# Refining a minibinder against an *Acidisoma* acyl-CoA thioesterase

The target is an acyl-CoA thioesterase from *Acidisoma*, possibly a single domain of it: MEPEYDPTLRETYRVWGREQVRYSDTDAQGHVNNVSYAAYLETGRTTLAQACGLPIGLHNGKHTVLARVEIDYRAEVHWPASLDLGSAVVKIGRSSVTVIQAIFHGDRCVAMGREVMVMVETATGQSTLIPDDVREKLLTIAGVAGLAKS

The starting binder has 63 residues: GRKRKRATPQARDENGRVQKELIQTVDLSQPDAEEILEEAIEEFKEENPDLEIYIEEEEIEEN

Backbone model:
């Protein structure tokens, strides 16, 4: 069961990354485009994955795929800007991990994400169980407050 | 290679700007794959009743 949390608060998030907005990330009006927000969210997810031992790229015949991505674009950002990328785990299944994310510009939440990542065998594309050591790291390093110790 | 299907509904404001986006991928070898996609799209529409909904779907082969 997923614990209660407020996704707009910085304290909800456990793993932090940073992005410096590039001028090329903006459209003709100087607004960061949606593709760039998705890329910043990816930076946050890969930071979490590295911290917890989820395979990024090819690693012992396994990798992690995105089964579902939800993005809420909340506010515009203009170049130049520095962004903080918060990520946290809200659910751990047998082969899947549900992550919430937020992008902050200062104290302002400018975008939110919710993703389901699935660990798969690279050769077959089939889901595979998350190892116990990775599961423990997901809980202890990245789990939101109240995520159950099972 | 397994065949997958992806739906990408977007909720846009009156200026065409995307406010919310869902990307749902399903494995077409599973018997409930199409139902999962339909439910995800309907939930997305229900969550965004005041926005215009644009949906793209594509089949993907993965090797």
């Amino acid at each position: 069961m997923e614990p209660e949390y407020d996704p707009t608060l910085r304290e909800t998030y456990r793993v932090w990354g940073r992005e410096q907005v590039r001028y090329s990330d903006t459209d003709a009006q100087g607004h960061v485009n949606n593709v760039s927000y998705a890329a910043y969210l990816e930076t946050g997810r890969t930071t979490l994955a590295q911290a917890c031992g989820l395979p990024i790229g090819l690693h012992n015949g396994k990798h992690t795929v995105l089964a579902r991505v939800e993005i809420d674009y909340r506010a515009e950002v203009h170049w130049p800007a520095s962004l903080d990328l918060g990520s946290a785990v809200v659910k751990i299944g047998r082969s899947s991990v549900t992550v919430i994310q937020a992008i902050f510009h200062g104290d302002r939440c400018v975008a939110m994400g919710r993703e389901v990542m699935v660990m798969v065998e690279t050769a077959t594309g089939q889901s595979t169980l998350i190892p116990d050591d990775v599961r423990e790291k997901l809980l202890t390093i990245a789990g939101v407050a109240g995520l159950a110790k099972s | 290679g397994r065949k997958r299907k992806r739906a990408t509904p977007q909720a846009r404001d009156e200026n065409g700007r995307v406010q919310k986006e869902l990307i749902q991928t399903v494995d077409l070898s599973q018997p409930d794959a199409e139902e999962i996609l339909e439910e995800a799209i309907e939930e997305f529409k229900e969550e965004n009743p005041d926005l215009e909904i644009y949906i793209e779907e594509e089949e993907i082969e993965e090797n």

The site centres on the target's strand residues His63 and Val65 through Tyr73, together with Asn34 in a helix and His31, Glu76 and Thr122 through Gly125 in loops. The binder's second strand lies alongside: Gln19, Glu21, Ile23 and Thr25 form backbone hydrogen bonds with target Tyr73, Ile71, Val69 and Ala67, respectively.

All structures and outcomes here are computed, not measured, with each design judged at its predicted interface. Every design is made by replacing binder residues in the incumbent, the best design so far, and is compared with it.

## 1. Gln19→Lys + Lys20→Arg + Asp27→Pro

This design is a better predicted binder and becomes the incumbent. Lys19 keeps the backbone bond to target Tyr73. Where Lys20 only rested against target Asp72, Arg20 adds a salt bridge, a natural pairing for guanidinium and carboxylate. Position 27 makes no steady contact either way, while binder Arg2 gains contacts with target Ala123 and Thr124. No replacement can be credited alone.

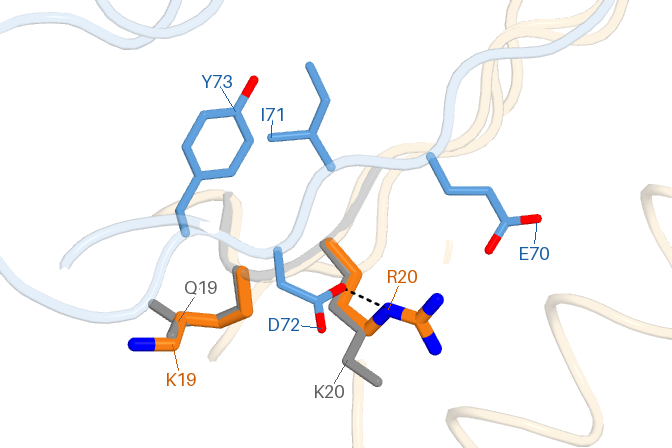
Lys20→Arg and Gln19→Lys beside target Glu70 through Tyr73, with old side chains gray, new ones orange and target residues blue. In every panel, a dashed line is a polar contact in that particular model; only those that persist from model to model count as bonds in the text.

## 2. Lys19→Phe + Thr25→Ile

The design ranks about the same, so the incumbent stays. Both positions keep their backbone bonds, to target Tyr73 and Ala67, and the more hydrophobic Ile25 also leans on Ala67. Strand pairing uses main-chain atoms, which may explain why such different side chains are tolerated.

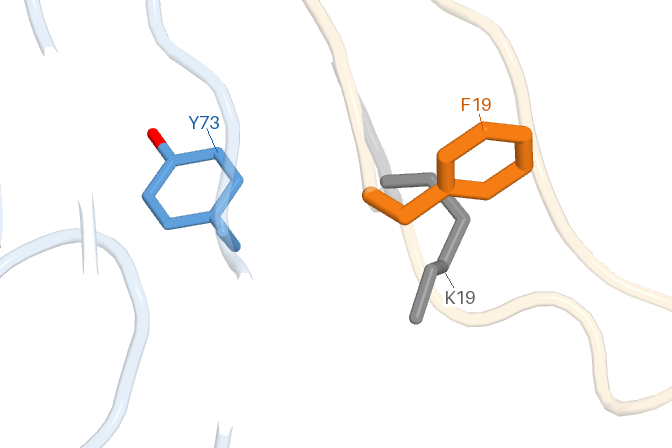
Lys19→Phe with target Tyr73.

## 3. Arg2→Gln + Val18→Ile

The ranking is essentially unchanged, and neither replacement is kept. Arg2 hydrogen-bonds to the backbone of target Thr122 through Thr124, whereas the shorter Gln2 only grazes Gly125. Ile18 sits against target Tyr73 as valine did. Binder Arg20 also loses its salt bridge, so neither that bridge nor the loop bonds appear essential.

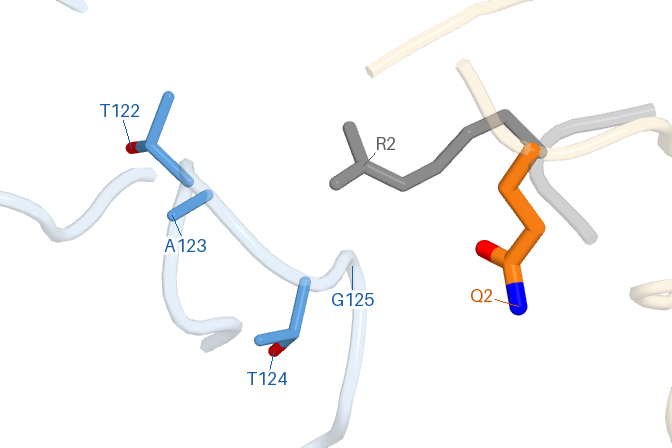
Arg2→Gln beside target Thr122 through Gly125.

## 4. Arg4→Tyr + Ala33→Val

This pair ranks higher and is carried forward. Tyr4, in the first strand, brushes target Val65 as lightly as arginine did, though an uncharged ring may suit that nonpolar neighbour better. Helix position 33 has no steady contact before or after. Elsewhere, binder Glu62 gains a hydrogen bond to target His63, so the benefit may be indirect.

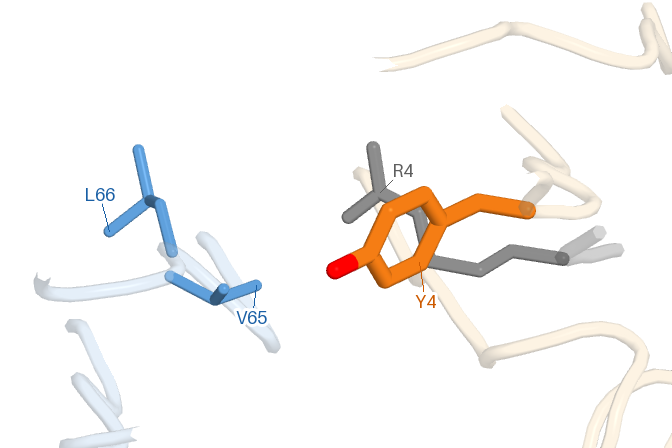
Arg4→Tyr near target Val65 and Leu66.

## 5. Tyr4→Arg + Lys19→Glu

The result is a poorer predicted binder and is dropped. The restored Arg4 actually lies more snugly against target Val65, and Glu19 retains the backbone bond to Tyr73. The contacts do not explain the decline; losing the ring or placing a negative charge near target Asp72 could contribute.

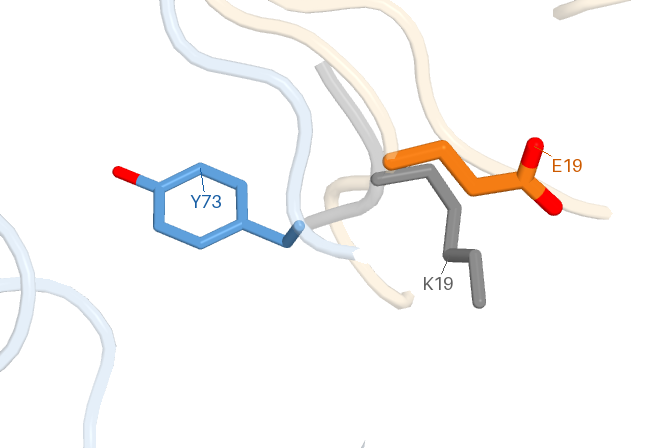
Lys19→Glu with target Tyr73.

## 6. Val18→Ser + Lys19→Arg

This design ranks far worse, and no reliable binding arrangement is predicted. In the incumbent, loop residue Val18 nestles against target Tyr73, just before Lys19 joins the strand pairing. Small, polar serine would offer that ring less hydrophobic surface, but the arginine may also be responsible.

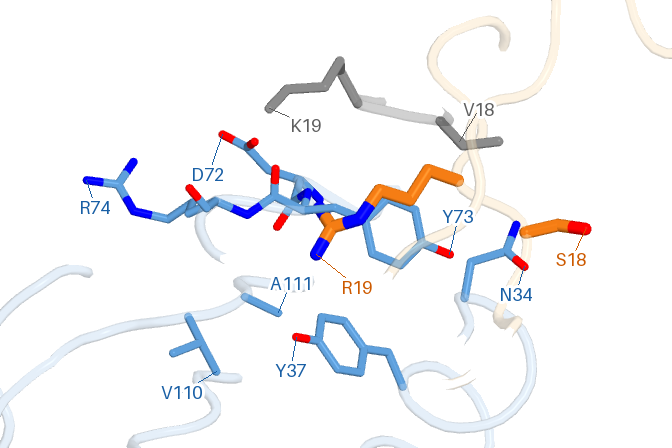
Lys19→Arg and Val18→Ser laid onto the incumbent's pose, with target residues including Asn34, Asp72, Tyr73 and Arg74.

## 7. Gln10→Tyr + Arg20→Asp + Glu21→Asp

The ranking falls sharply, and the binder cannot be placed with confidence. Gln10 had no steady contact. Asp20 would put a negative charge where arginine lay against target Asp72. Glu21 bonded to the backbone of target Ile71 and also to Tyr73, which a shorter aspartate might not reach. Aspartate is a poor strand former as well.

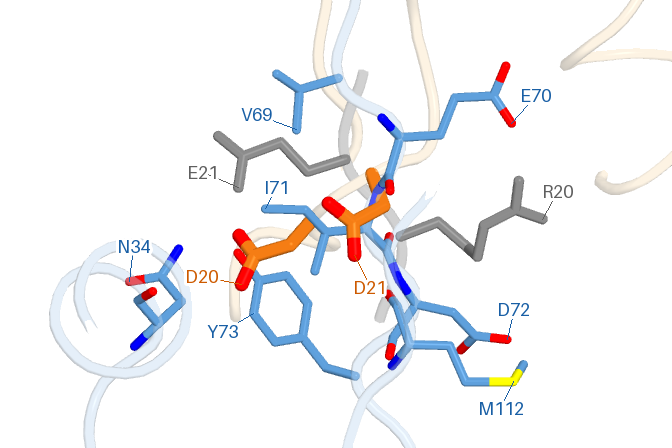
Glu21→Asp and Arg20→Asp laid onto the incumbent's pose, with target residues including Val69 through Tyr73.

## 8. Gln10→Met + Lys19→Arg

This too is a much poorer predicted binder, with an uncertain position on the target. Gln10, in the first strand, made no lasting contact, while Lys19 paired with target Tyr73. Arg19 is shared with design 6 and so falls under suspicion, although it is never tested alone. Since phenylalanine is tolerated here, bulk is an insufficient explanation.

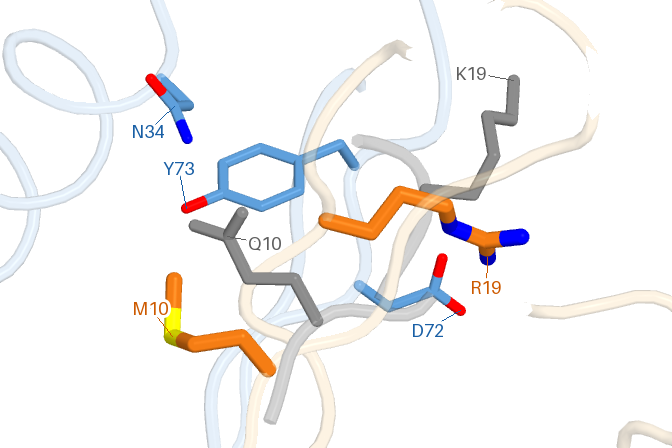
Lys19→Arg and Gln10→Met laid onto the incumbent's pose, near target Asn34, Asp72 and Tyr73.

## 9. Leu22→Met + Thr25→Met

The design ranks lower and is set aside. Leu22 rests on target Arg68, whereas Met22 shifts to Glu70. Met25 preserves the backbone bond to target Ala67. A new salt bridge between binder Glu43 and target Arg68 does not rescue the design. Flexible methionines may support the strand less well than the branched residues they replace.

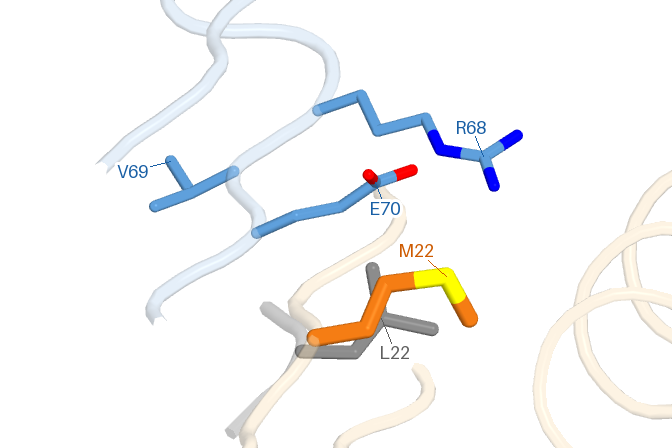
Leu22→Met beside target Arg68, Val69 and Glu70.

## 10. Glu21→Trp + Leu22→Trp

The variant ranks much lower and yields no trustworthy pose. It gives up the glutamate that bonds to target Tyr73 and the leucine that lies against Arg68. Adjacent indole rings may be too large for the middle of the paired strand.

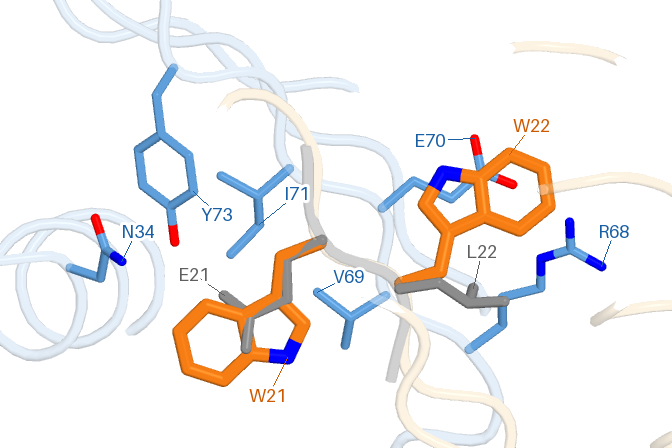
Glu21→Trp and Leu22→Trp with target Asn34, Arg68 through Ile71, and Tyr73.

## 11. Tyr4→Gln + Glu21→Asp + Glu43→Ala

This combination ranks far worse, again without a dependable placement. Tyr4 and helix residue Glu43 only skimmed target Val65 and Arg68, respectively, whereas Glu21 bonded to Ile71 and Tyr73. As in design 7, shortening that glutamate is a plausible cause, though the other replacements may contribute.

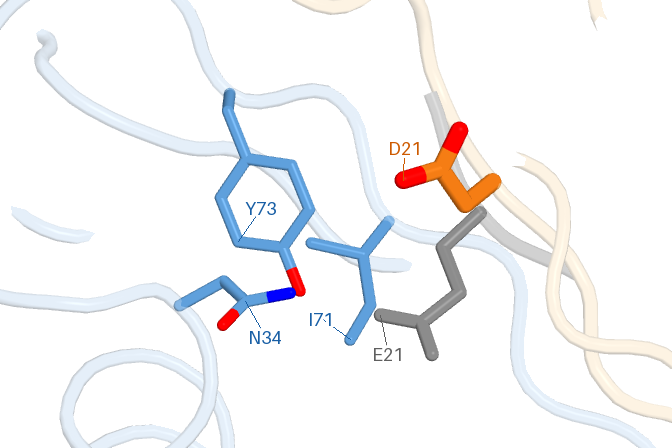
Glu21→Asp laid onto the incumbent's pose, with target Asn34, Ile71 and Tyr73.

## 12. Arg17→Asn + Lys19→Pro

Predicted binding is far poorer, and the pose is unresolved. Loop residue Arg17 formed a salt bridge with target Glu76 and a hydrogen bond with His31; asparagine has neither its charge nor its reach. Proline lacks a backbone NH and would probably disturb the pairing with target Tyr73.

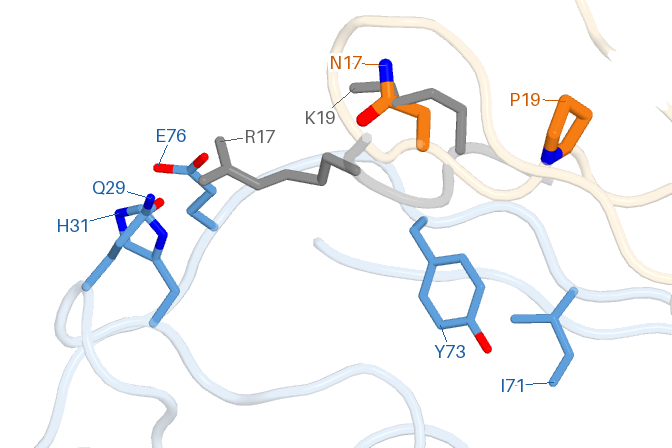
Arg17→Asn and Lys19→Pro laid onto the incumbent's pose, with target Gln29, His31, Ile71, Tyr73 and Glu76.

## 13. Val18→Met + Ala40→Trp

The design ranks far lower, and the incumbent stands. Met18 still meets target Tyr73, and Trp40, in the helix, contacts Arg68 as faintly as alanine did. Binder Gln24 loses a hydrogen bond to the backbone of target Ala67. Such modest changes hardly explain so large a fall, though the bigger side chains may strain the binder's fold.

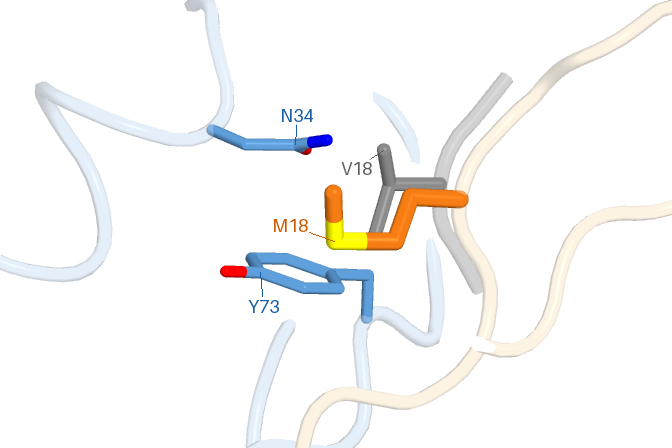
Val18→Met near target Asn34 and Tyr73.

## 14. Arg2→His + Pro9→Val

This is a better predicted binder and takes over as the incumbent. Like arginine, His2 lies against target Thr124 and Gly125, and it bonds to the backbone at Thr122 and Gly125 as well as Ala123. Its compact polar ring may fit this loop well. Val9, like proline, makes no steady contact, but could make the first strand more regular. Either replacement may be responsible.

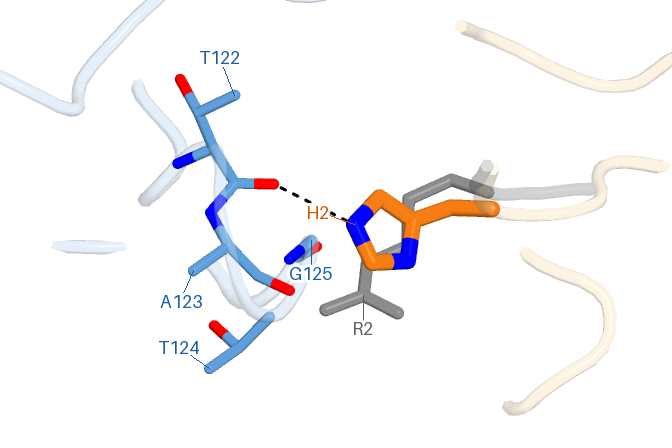
Arg2→His beside target Thr122 through Gly125.

## 15. Leu37→Ile + Glu47→Arg

The design ranks level with the incumbent and is not adopted. Helix position 37 has no steady target contact with either side chain. Glu47 sat near the like-charged target Glu70; Arg47 makes a salt bridge with it but approaches positive Arg68. The attraction and the new repulsion may cancel.

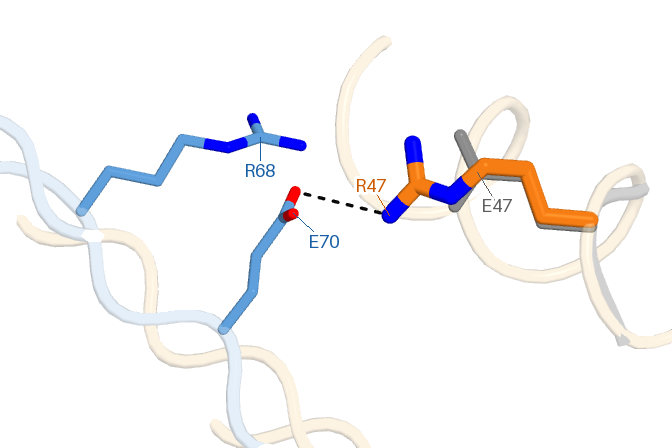
Glu47→Arg with target Arg68 and Glu70.

## 16. Leu37→Ile + Ile55→Val

There is no appreciable change in rank, and the incumbent remains. Both replacements exchange similar hydrophobic side chains, in the helix and third strand, and neither position engages the target before or after.

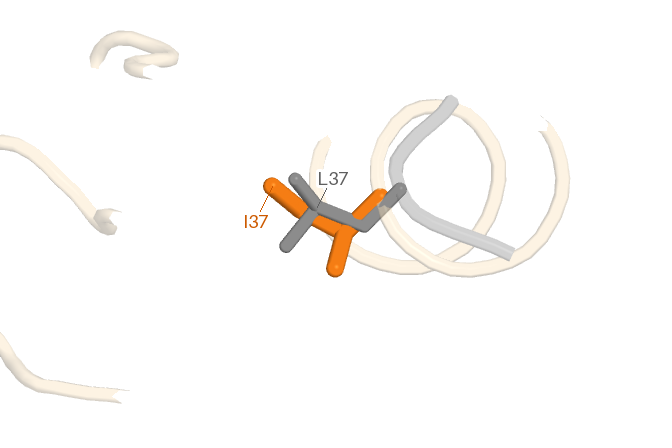
Leu37→Ile, with no target residue close enough to draw.

## 17. Arg12→Lys + Glu38→Gln + Tyr54→Phe

This variant is a comparable predicted binder and is not retained. The replacements preserve a positive charge in the first strand, neutralize an acid in the helix and remove a hydroxyl in the third strand. None of these positions makes steady target contact, which probably explains the indifference.

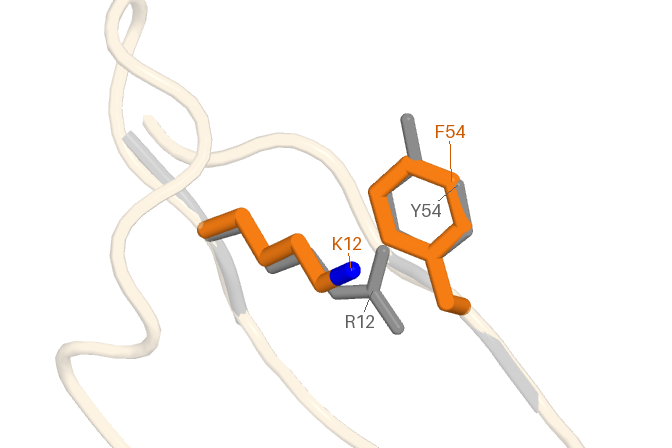
Arg12→Lys and Tyr54→Phe, with no target residue close enough to draw.

## 18. Ala40→Leu + Glu62→Pro

The design ranks worse and is discarded. Leu40, like alanine, only just reaches target Arg68. Glu62, in the third strand, lay against target His63 and hydrogen-bonded to it, and proline loses both interactions. That loss is a likely cause, although enlarging position 40 also accompanies the decline in design 13.

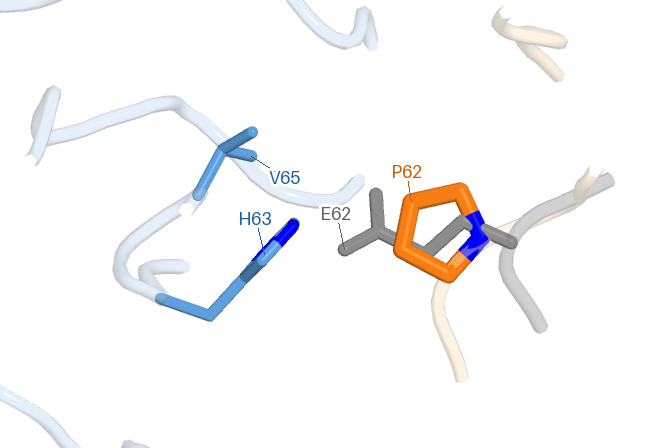
Glu62→Pro near target His63 and Val65.

## The resulting binder

The best design overall is design 14: GHKYKRATVQARDENGRVKRELIQTVPLSQPDVEEILEEAIEEFKEENPDLEIYIEEEEIEEN

It carries Arg2→His + Arg4→Tyr + Pro9→Val + Gln19→Lys + Lys20→Arg + Ala33→Val + Asp27→Pro. It ranks far higher than the starting binder, and its interface is predicted with confidence.

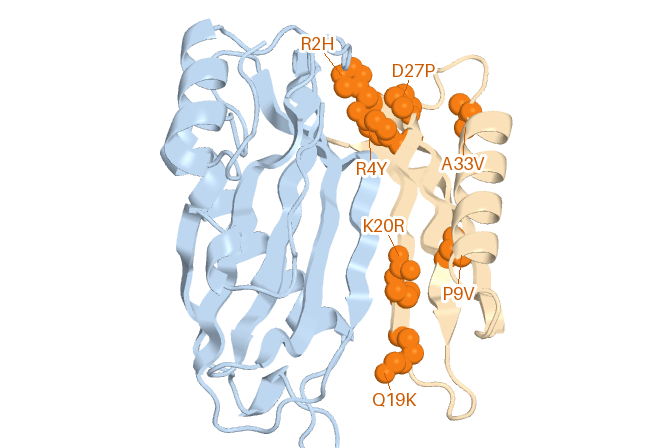
The final complex, with the target pale blue, the binder pale orange and side chains that differ from the start as orange spheres.

## What this target wants from a binder

The predictions favor a strand whose positions 19, 21, 23 and 25 pair with the backbone of target Tyr73, Ile71, Val69 and Ala67. Along it, they favor lysine at binder position 19, arginine at 20 against target Asp72, glutamate at 21 reaching Tyr73, and Leu22 and Gln24 against Arg68. Phe19 and Ile25 are tolerated together.

Just before the strand, the preferred binder has Arg17 facing target Glu76 and His31, and a β-branched hydrophobic residue, valine or isoleucine, at 18 against Tyr73. Farther out, it places His2 on the target's Thr122–Gly125 loop, Tyr4 on Val65 and Glu62 on His63.

The predictions disfavor designs with aspartate or tryptophan within positions 20 to 22; arginine, glutamate or proline at 19; serine or methionine at 18; methionines at 22 and 25; a larger residue at 40; or proline at 62. Each of these appears alongside other replacements, so individual blame remains an inference. Conservative changes away from the interface, and a charge reversal at 47, bring no predicted gain.